A binder at this site on the acyl-CoA thioester hydrolase from Salvia had to satisfy two kinds of chemistry at once. Helices presented aromatic side chains among polar and acidic ones, while a neighbouring strand and loop offered backbone groups for hydrogen bonding, flanked by charges of both signs. Substitutions in a 68-residue minibinder were tried against this surface, each design being made from the best one so far, called the reference, and compared with it. All structures and all changes in binding were computed, not measured.

The target sequence was: MSHHTFTRITTTQTPLSFPAVVASHMLPHRLPPPSRRCRRLACNSSKGGKGMVRFHAIELQVREYELDQFGIVNNAVYANYCETSMFQVFYMIGFSDETLPTLLESSYKFISPLRKRDRFLIKGRIYECSPARLYFENFIFRLPNKELILENKATAVFLDKSSHPLRLPPFVKSRIDELNKSDKQHLL

The starting binder was: RRLRRMADVFKAIFARLYGRRGATYVSSPTRRIPDDDGDRYEFTATFRDADGNRYEPSVVFRADDDDR

Backbone model:
Amino acid sequence: MSHHTFTRITTTQTPLSFPAVVASHMLPHRLPPPSRRCRRLACNSSKGGKGMVRFHAIELQVREYELDQFGIVNNAVYANYCETSMFQVFYMIGFSDETLPTLLESSYKFISPLRKRDRFLIKGRIYECSPARLYFENFIFRLPNKELILENKATAVFLDKSSHPLRLPPFVKSRIDELNKSDKQHLL
Amino acid sequence: RRLRRMADVFKAIFARLYGRRGATYVSSPTRRIPDDDGDRYEFTATFRDADGNRYEPSVVFRADDDDR
């Protein structure tokens, strides 16, 4: 019964595919990589700043309109789930609707499908940042048994209104440092 | 209020996602779910498109996490 589903997921992953994660509004915000020669004065920004040490978790439930004709969640819908988690974390950091970073690329490892009325947990965090990029990860677990459903990694960049690259605002690092010092837990 | 800010955040996120389908916001109750480690809250938003289809995303979260 689940084998038909896994075959479909594998096929969807293979063809197109995705790099097509960059197909719509992730398209060609082609930021030049930082030149190592030109950025020698910024070498101490090194391999990037520390990310969050703790995950932030939210719980969602599969909606009827998210299912394909085989009764499982369409693979494209998982991007929406991961985006919900990622933007929640970005708002928690202090971004606004006007200052949200742009998703440059995203990759997904589909492990097991979600089905009708499943409740699931998304654990997400910024795991690393560079002078111009945020690296985000999500993990999806079906409740109540916390079976691993999906792993996601995403890269977000900053662009101005003319799609020119911007450096990471200083408040982001300060905010991550504040969150890392908190003893509150983000468990459900 | 923290809870109101969180609800506004998820409303904005869902409006972004469901706006791609031409759906517009209708209503969003939030309700409390008691828990051993502090309260959880369920935000459910209703959106409706021009054809009358309803979309009802729901998220459960902890209010304390959004202010740090």

The binder's first helix laid V9, F10, I13, R16 and L17 against the target's helical surface, with R20 forming a salt bridge to target E83. Binder Y18 and Y55 both met target Y65, and the backbone of binder V60, in strand 5, paired with that of target E59.

The first design combined A12R and R16E in the helix, where A12 had grazed target Y91 and D97, and R16 had rested on target F87. Predicted binding was essentially unchanged, and the starting binder remained the reference. R12 formed a salt bridge with D97, whereas E16 made no lasting contact, so a gain and a loss may have cancelled.

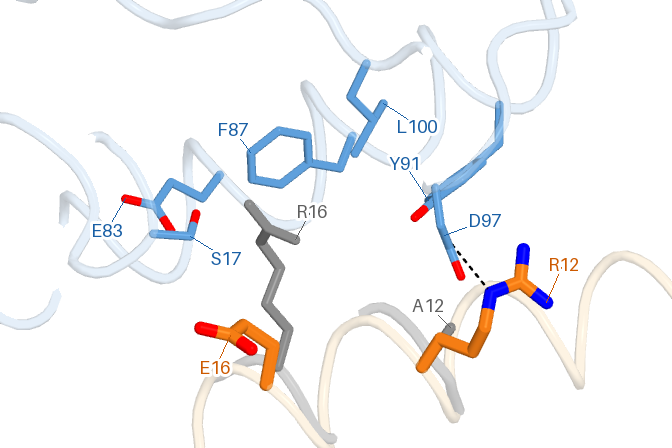
A12R and R16E near target F87, Y91 and D97, with old side chains in gray, new ones in orange and target residues in blue. In every panel, a dashed line is a polar contact in that particular model; the text counts only contacts that most of the models share.

A12R was tried again with two loop substitutions, E56D and D65P. E56 had made backbone hydrogen bonds with target R63 and Y65, while D65 had no regular partner. This design was a better predicted binder and became the reference. In a shifted pose, R12 lay against target Y91 and paired with D97, and D56 kept the backbone bonds while adding a salt bridge to R63, although binder V59 left target I58. The shorter aspartate plausibly placed its charge better, but no substitution could be credited alone.

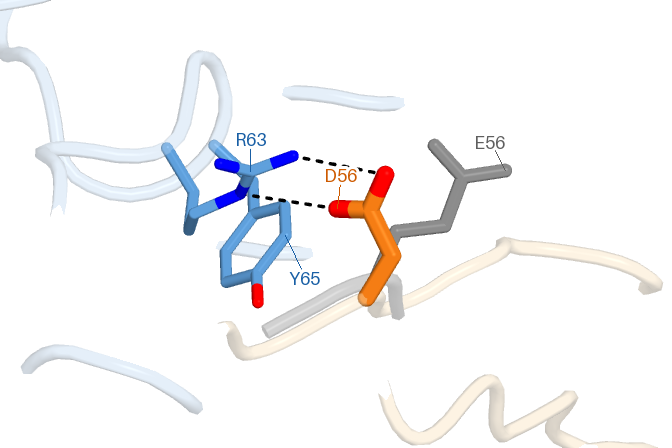
E56D beside target R63 and Y65, with the old binder laid onto the new pose.

Next came R12K, R21P and E42D. R12 had engaged target Y91 and D97, helical R21 had been free of the target, and E42 in strand 3 had formed a salt bridge with target R119. The combination was predicted to impair binding severely, and no reliable pose emerged. Proline, which lacks an amide hydrogen, may have disturbed the helix, and the shorter charged side chains may have fallen short of their partners.

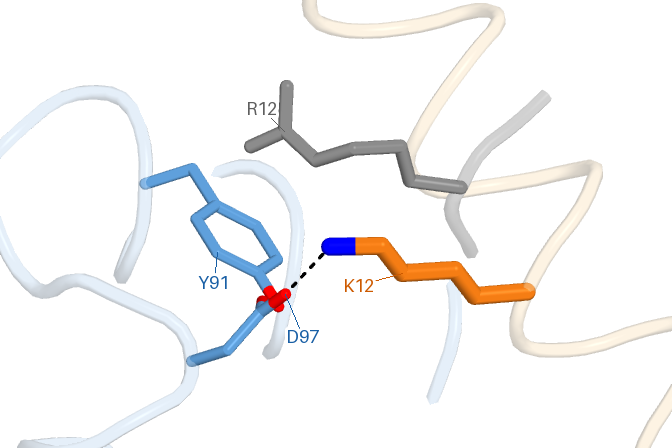
R12K beside target Y91 and D97.

R21P was then paired with S58A, at a strand 5 serine that had only brushed target E59, L60, Q61 and R63. The result was a much poorer predicted binder. P21 made no steady contact and A58 remained peripheral, but the pose moved: binder F10 left target T84, Y18 lost its hydrogen bond to target Y65, and D56 lost its salt bridge to target R63. New packing of binder L17 on target T84 and F87 did not compensate. The proline, shared with the preceding design, was the likelier cause, though it was never isolated.

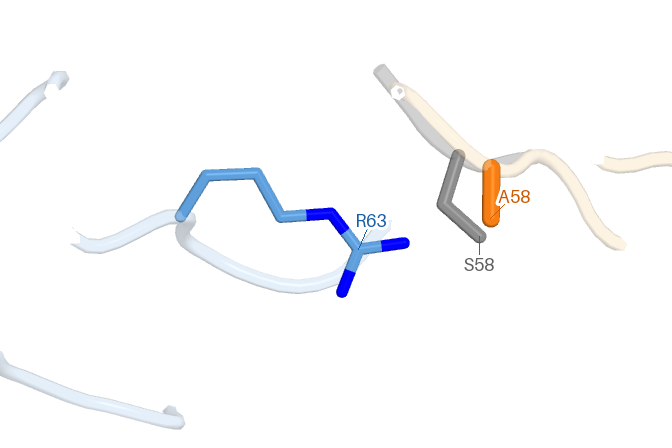
S58A beside target R63.

In strand 4, N53S changed a residue with no steady contact, and Y55M replaced a ring that had leaned on target Y65. Predicted binding was greatly impaired, and the binder could not be placed with confidence. Flexible methionine may have been an inadequate replacement for a flat aromatic face.

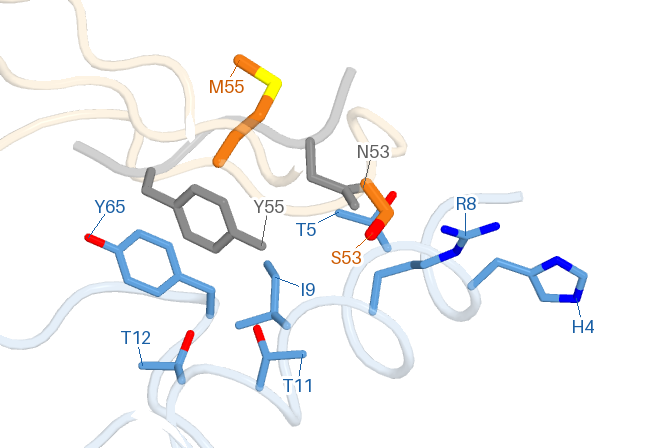
Y55M and N53S laid onto the reference pose, near target Y65 and N-terminal residues including R8 and I9.

The following design joined M6R, at a helix position without a target partner, to S58I, at the lightly touching serine of strand 5. It was predicted to improve binding and was adopted as the reference. R6 remained unengaged, but the new isoleucine packed against target Q61 and R63; binder F14 also reached target T84, and V59 regained target I58. Isoleucine suits a strand and can cover the aliphatic stems of polar side chains, which made S58I the more probable contributor.

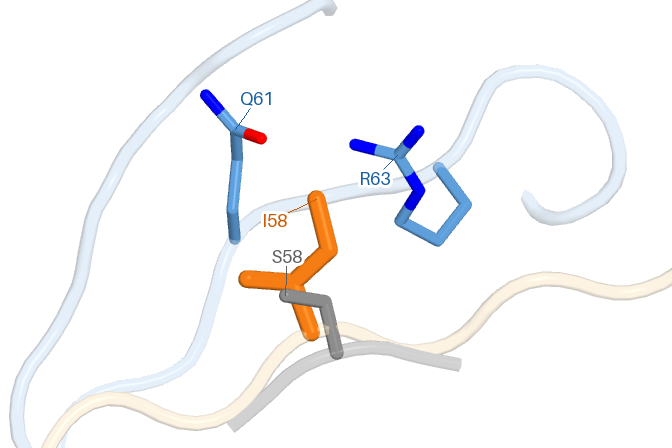
S58I beside target Q61 and R63.

R5F and R54E replaced two arginines, the first in the helix without a stable contact, the second in strand 4 at the fringe of target Y65. This design was a far poorer predicted binder, with no dependable pose. The sparse contacts of the old residues did not explain the loss.

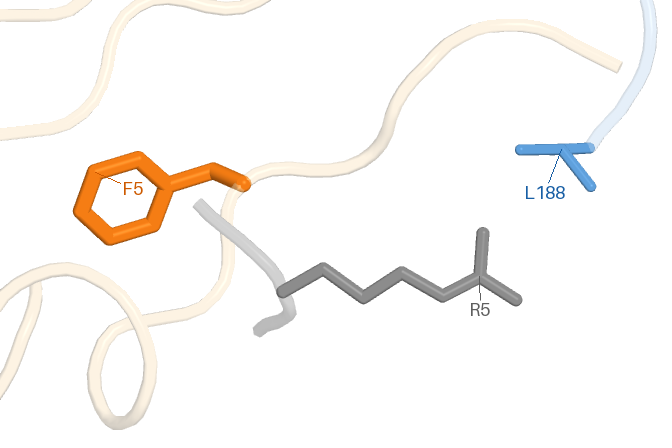
R5F laid onto the reference pose, near target L188.

R54E was next combined with E42R, at a strand 3 glutamate that no longer held a target partner in this reference. The pair was predicted to impair binding sharply and left the pose unresolved. Either charge reversal could have altered the binder's own fold or its longer-range attraction to the target.

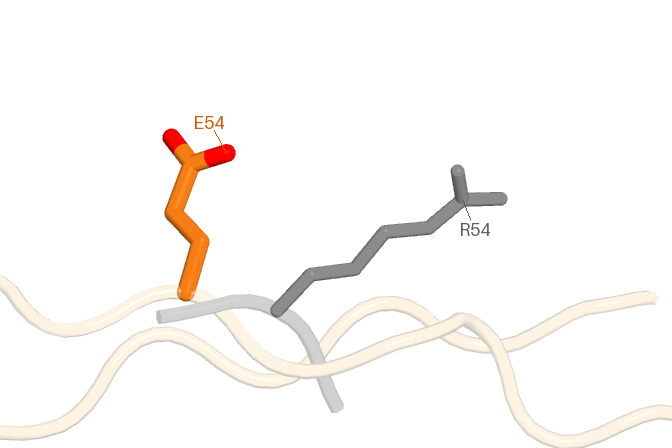
R54E, with no target residue close enough to be drawn.

Another design coupled R54E to D51N, in a loop without steady target contact. It too was a much poorer predicted binder that lacked a credible pose. Three large losses with different companions pointed to R54E, perhaps because a negative charge was unwelcome near the acidic residues flanking target Y65, although no modelled contact established this.

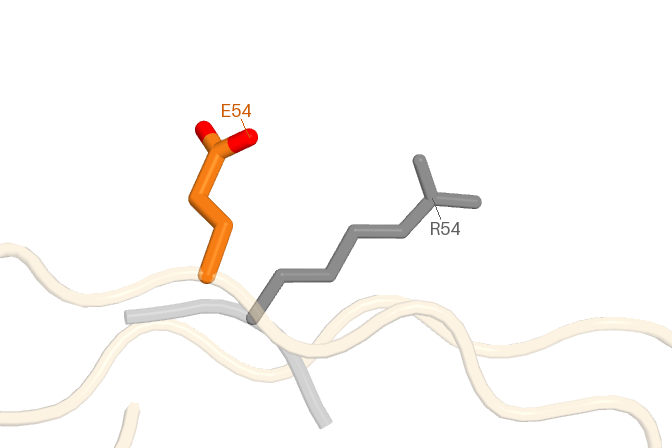
R54E in the design carrying D51N, with no target residue near enough to show.

Y18T and D67E altered the helix tyrosine that had both packed against and hydrogen-bonded to target Y65, and a tail aspartate that had skimmed target Q185. Predicted binding was heavily impaired, and no trustworthy complex was obtained. Threonine retains a hydroxyl but has neither the reach nor the ring of tyrosine, making Y18T the more plausible cause.

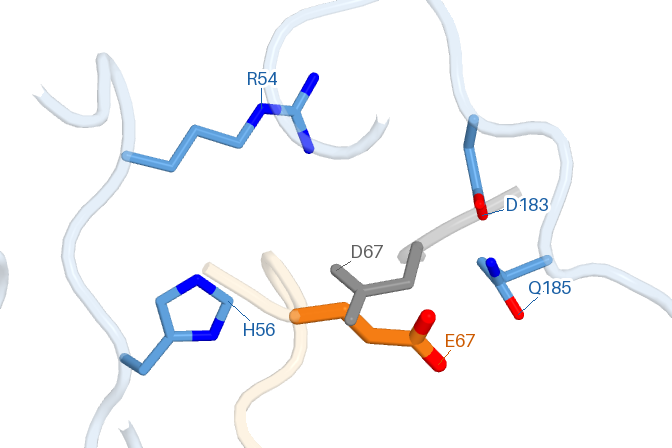
D67E laid onto the reference pose, near target R54, H56, D183 and Q185.

R5F returned alongside V9I and A23L. Of the old residues, only V9 had a steady partner, target Y91; A23 lay in the loop after the helix. The design was a far poorer predicted binder and had no well-defined pose. All three substitutions added hydrophobic surface, but the contacts could not show which mattered.

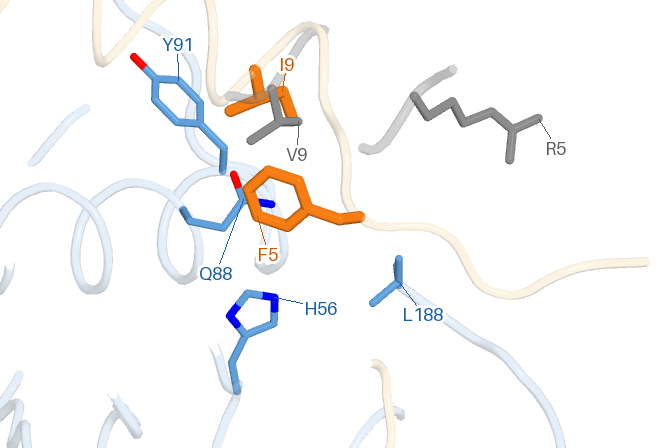
V9I and R5F near target H56, Q88, Y91 and L188.

R12A and D56E undid two earlier substitutions, accompanied by I58P. The outgoing R12 and D56 had formed salt bridges with target D97 and R63, respectively, and the isoleucine had covered target Q61 and R63. Together the changes were predicted to impair binding greatly, with no reliable placement. Besides the probable loss of those interactions, proline may have distorted the strand that paired with the target.

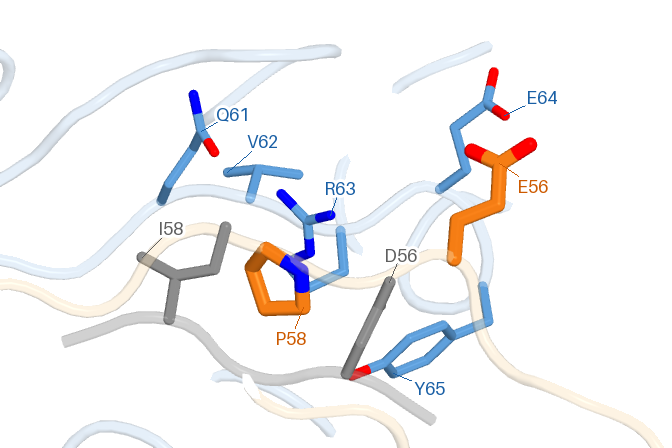
I58P and D56E laid onto the reference pose, along target Q61 to Y65.

F10V shortened a helix side chain that had nestled against target I58, T84 and Q88, while R68A changed the unengaged C-terminal residue. This was a poorer predicted binder. The pose shifted, V10 touched target L188 instead, and binder F14 lost target T84. Contacts gained elsewhere, including a salt bridge from binder R62 to target E59, did not make up the difference. Valine was probably too small to span the target's strand and helix as the ring had.

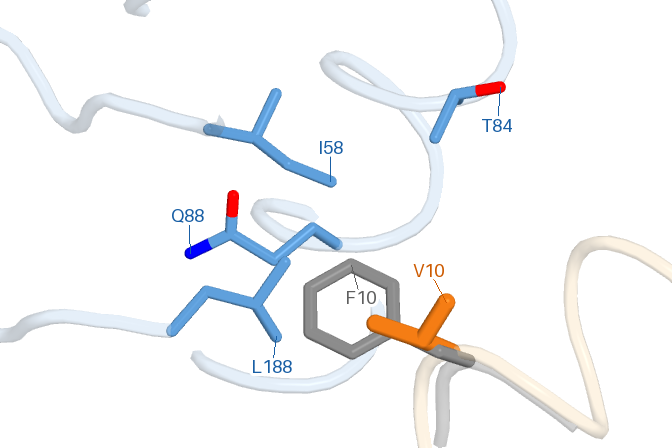
F10V among target I58, T84, Q88 and L188.

Farther along the helix, L17H and R20H replaced a leucine lying on target N80 and E83 and an arginine that had touched target S17 and paired with E83. Predicted binding stayed about level, and the reference was kept. In a shifted pose, H17 retained N80, H20 had no lasting contact, and binder F14 left target T84. Histidine may have suited this polar patch, and the E83 salt bridge appeared dispensable in this setting.

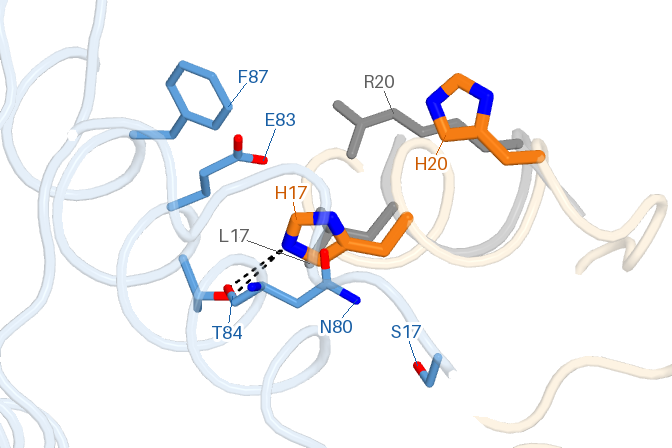
L17H and R20H near target S17, N80 and E83.

The same two positions received L17W and R20Y, together with F10M at the ring that had bridged target I58, T84 and Q88. A much poorer predicted binder resulted, without a convincing pose. The large aromatics may have crowded a patch that accepted histidine, or the loss of F10 may again have been costly.

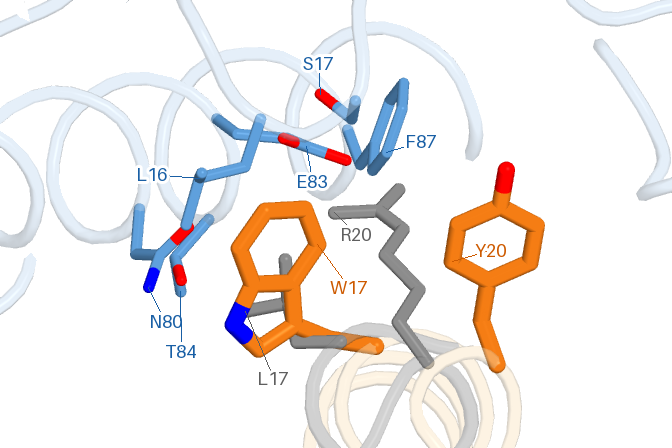
L17W and R20Y laid onto the reference pose, near target S17, N80, E83 and F87.

A7V and V9I enlarged two helix residues, of which only V9 had steadily touched the target, at Y91. They left predicted binding much as it was and were not carried forward. V7 stayed out of contact, while I9 kept Y91 and also reached target Q88. This tolerance suggested that R5F or A23L lay behind the earlier loss involving V9I.

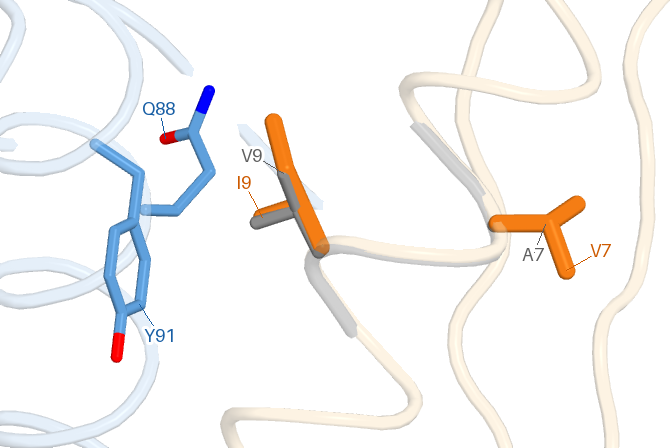
V9I and A7V, with target Q88 and Y91.

R2Y, V59Y and R68S were introduced together. R2 had glanced off target L187, V59 in strand 5 had sat against target I58 and L60, and R68 had been free. The design was predicted to impair binding. Y2 grazed target L188 and Y59 kept the valine's partners, while binder R16 gained contacts with target D97 and L100, and V9 lost target Y91. The bulkier Y59 may have unsettled the helix packing, although its effect was not isolated.

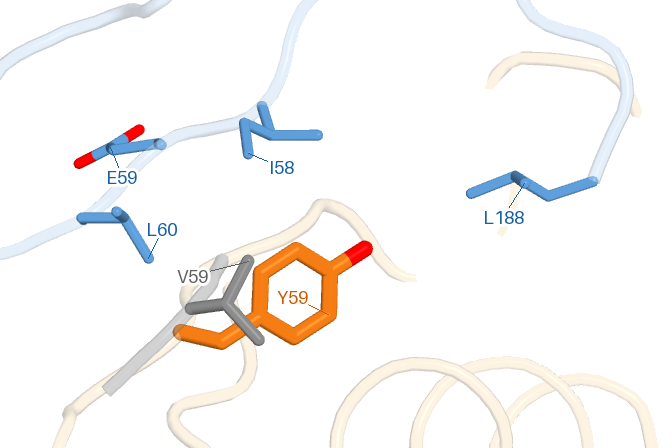
V59Y beside target I58, E59, L60 and L188.

R2S, Y55W and V60Y changed the arginine near target L187, the tyrosine on target Y65, and the valine that had met target E59 through both backbone and side chain. This design was a far poorer predicted binder, and its pose was uncertain. The larger rings may have disrupted either the tyrosine contact or the strand pairing.

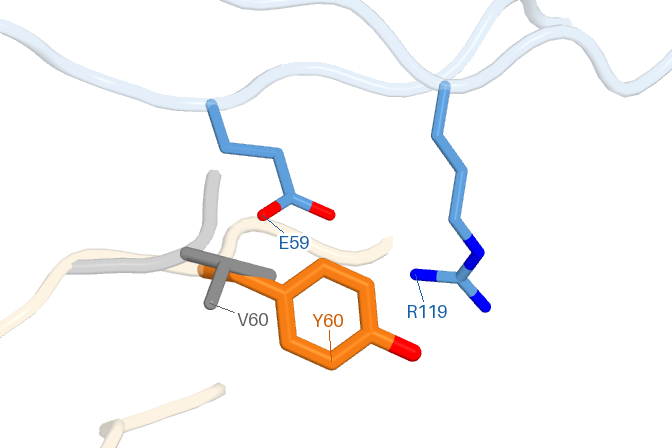
V60Y laid onto the reference pose, beside target E59 and R119.

The best design overall therefore carried M6R, A12R, E56D, S58I and D65P, and was a far better predicted binder than the start, with a confidently modelled interface. Its sequence was: RRLRRRADVFKRIFARLYGRRGATYVSSPTRRIPDDDGDRYEFTATFRDADGNRYDPIVVFRADPDDR

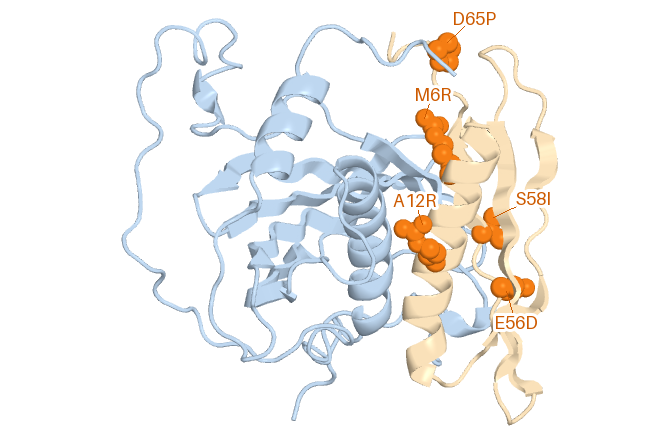
The final complex, with the target in pale blue, the binder in pale orange and side chains that differ from the start as orange spheres.

The predictions favored a binder that combined a hydrophobic helix face with a paired strand. On the helix, this meant an aromatic F10 against target I58, T84 and Q88, aliphatic residues at 9 and 13 against target Y91, and an arginine at 12 reaching target D97. Binder positions 17 and 20 were less exacting and accepted histidine. Around target Y65, the favored arrangement kept binder Y18 and Y55, with D56 paired to target R63. Strand 5 was best served by compact, β-branched side chains at 58, 59 and 60, with the backbone bond to target E59 intact. Although every design changed several residues at once, the predictions argued against proline at binder positions 21 or 58, glutamate at 54, loss of the rings at 10, 18 or 55, and larger aromatics at 17, 20, 55, 59 or 60.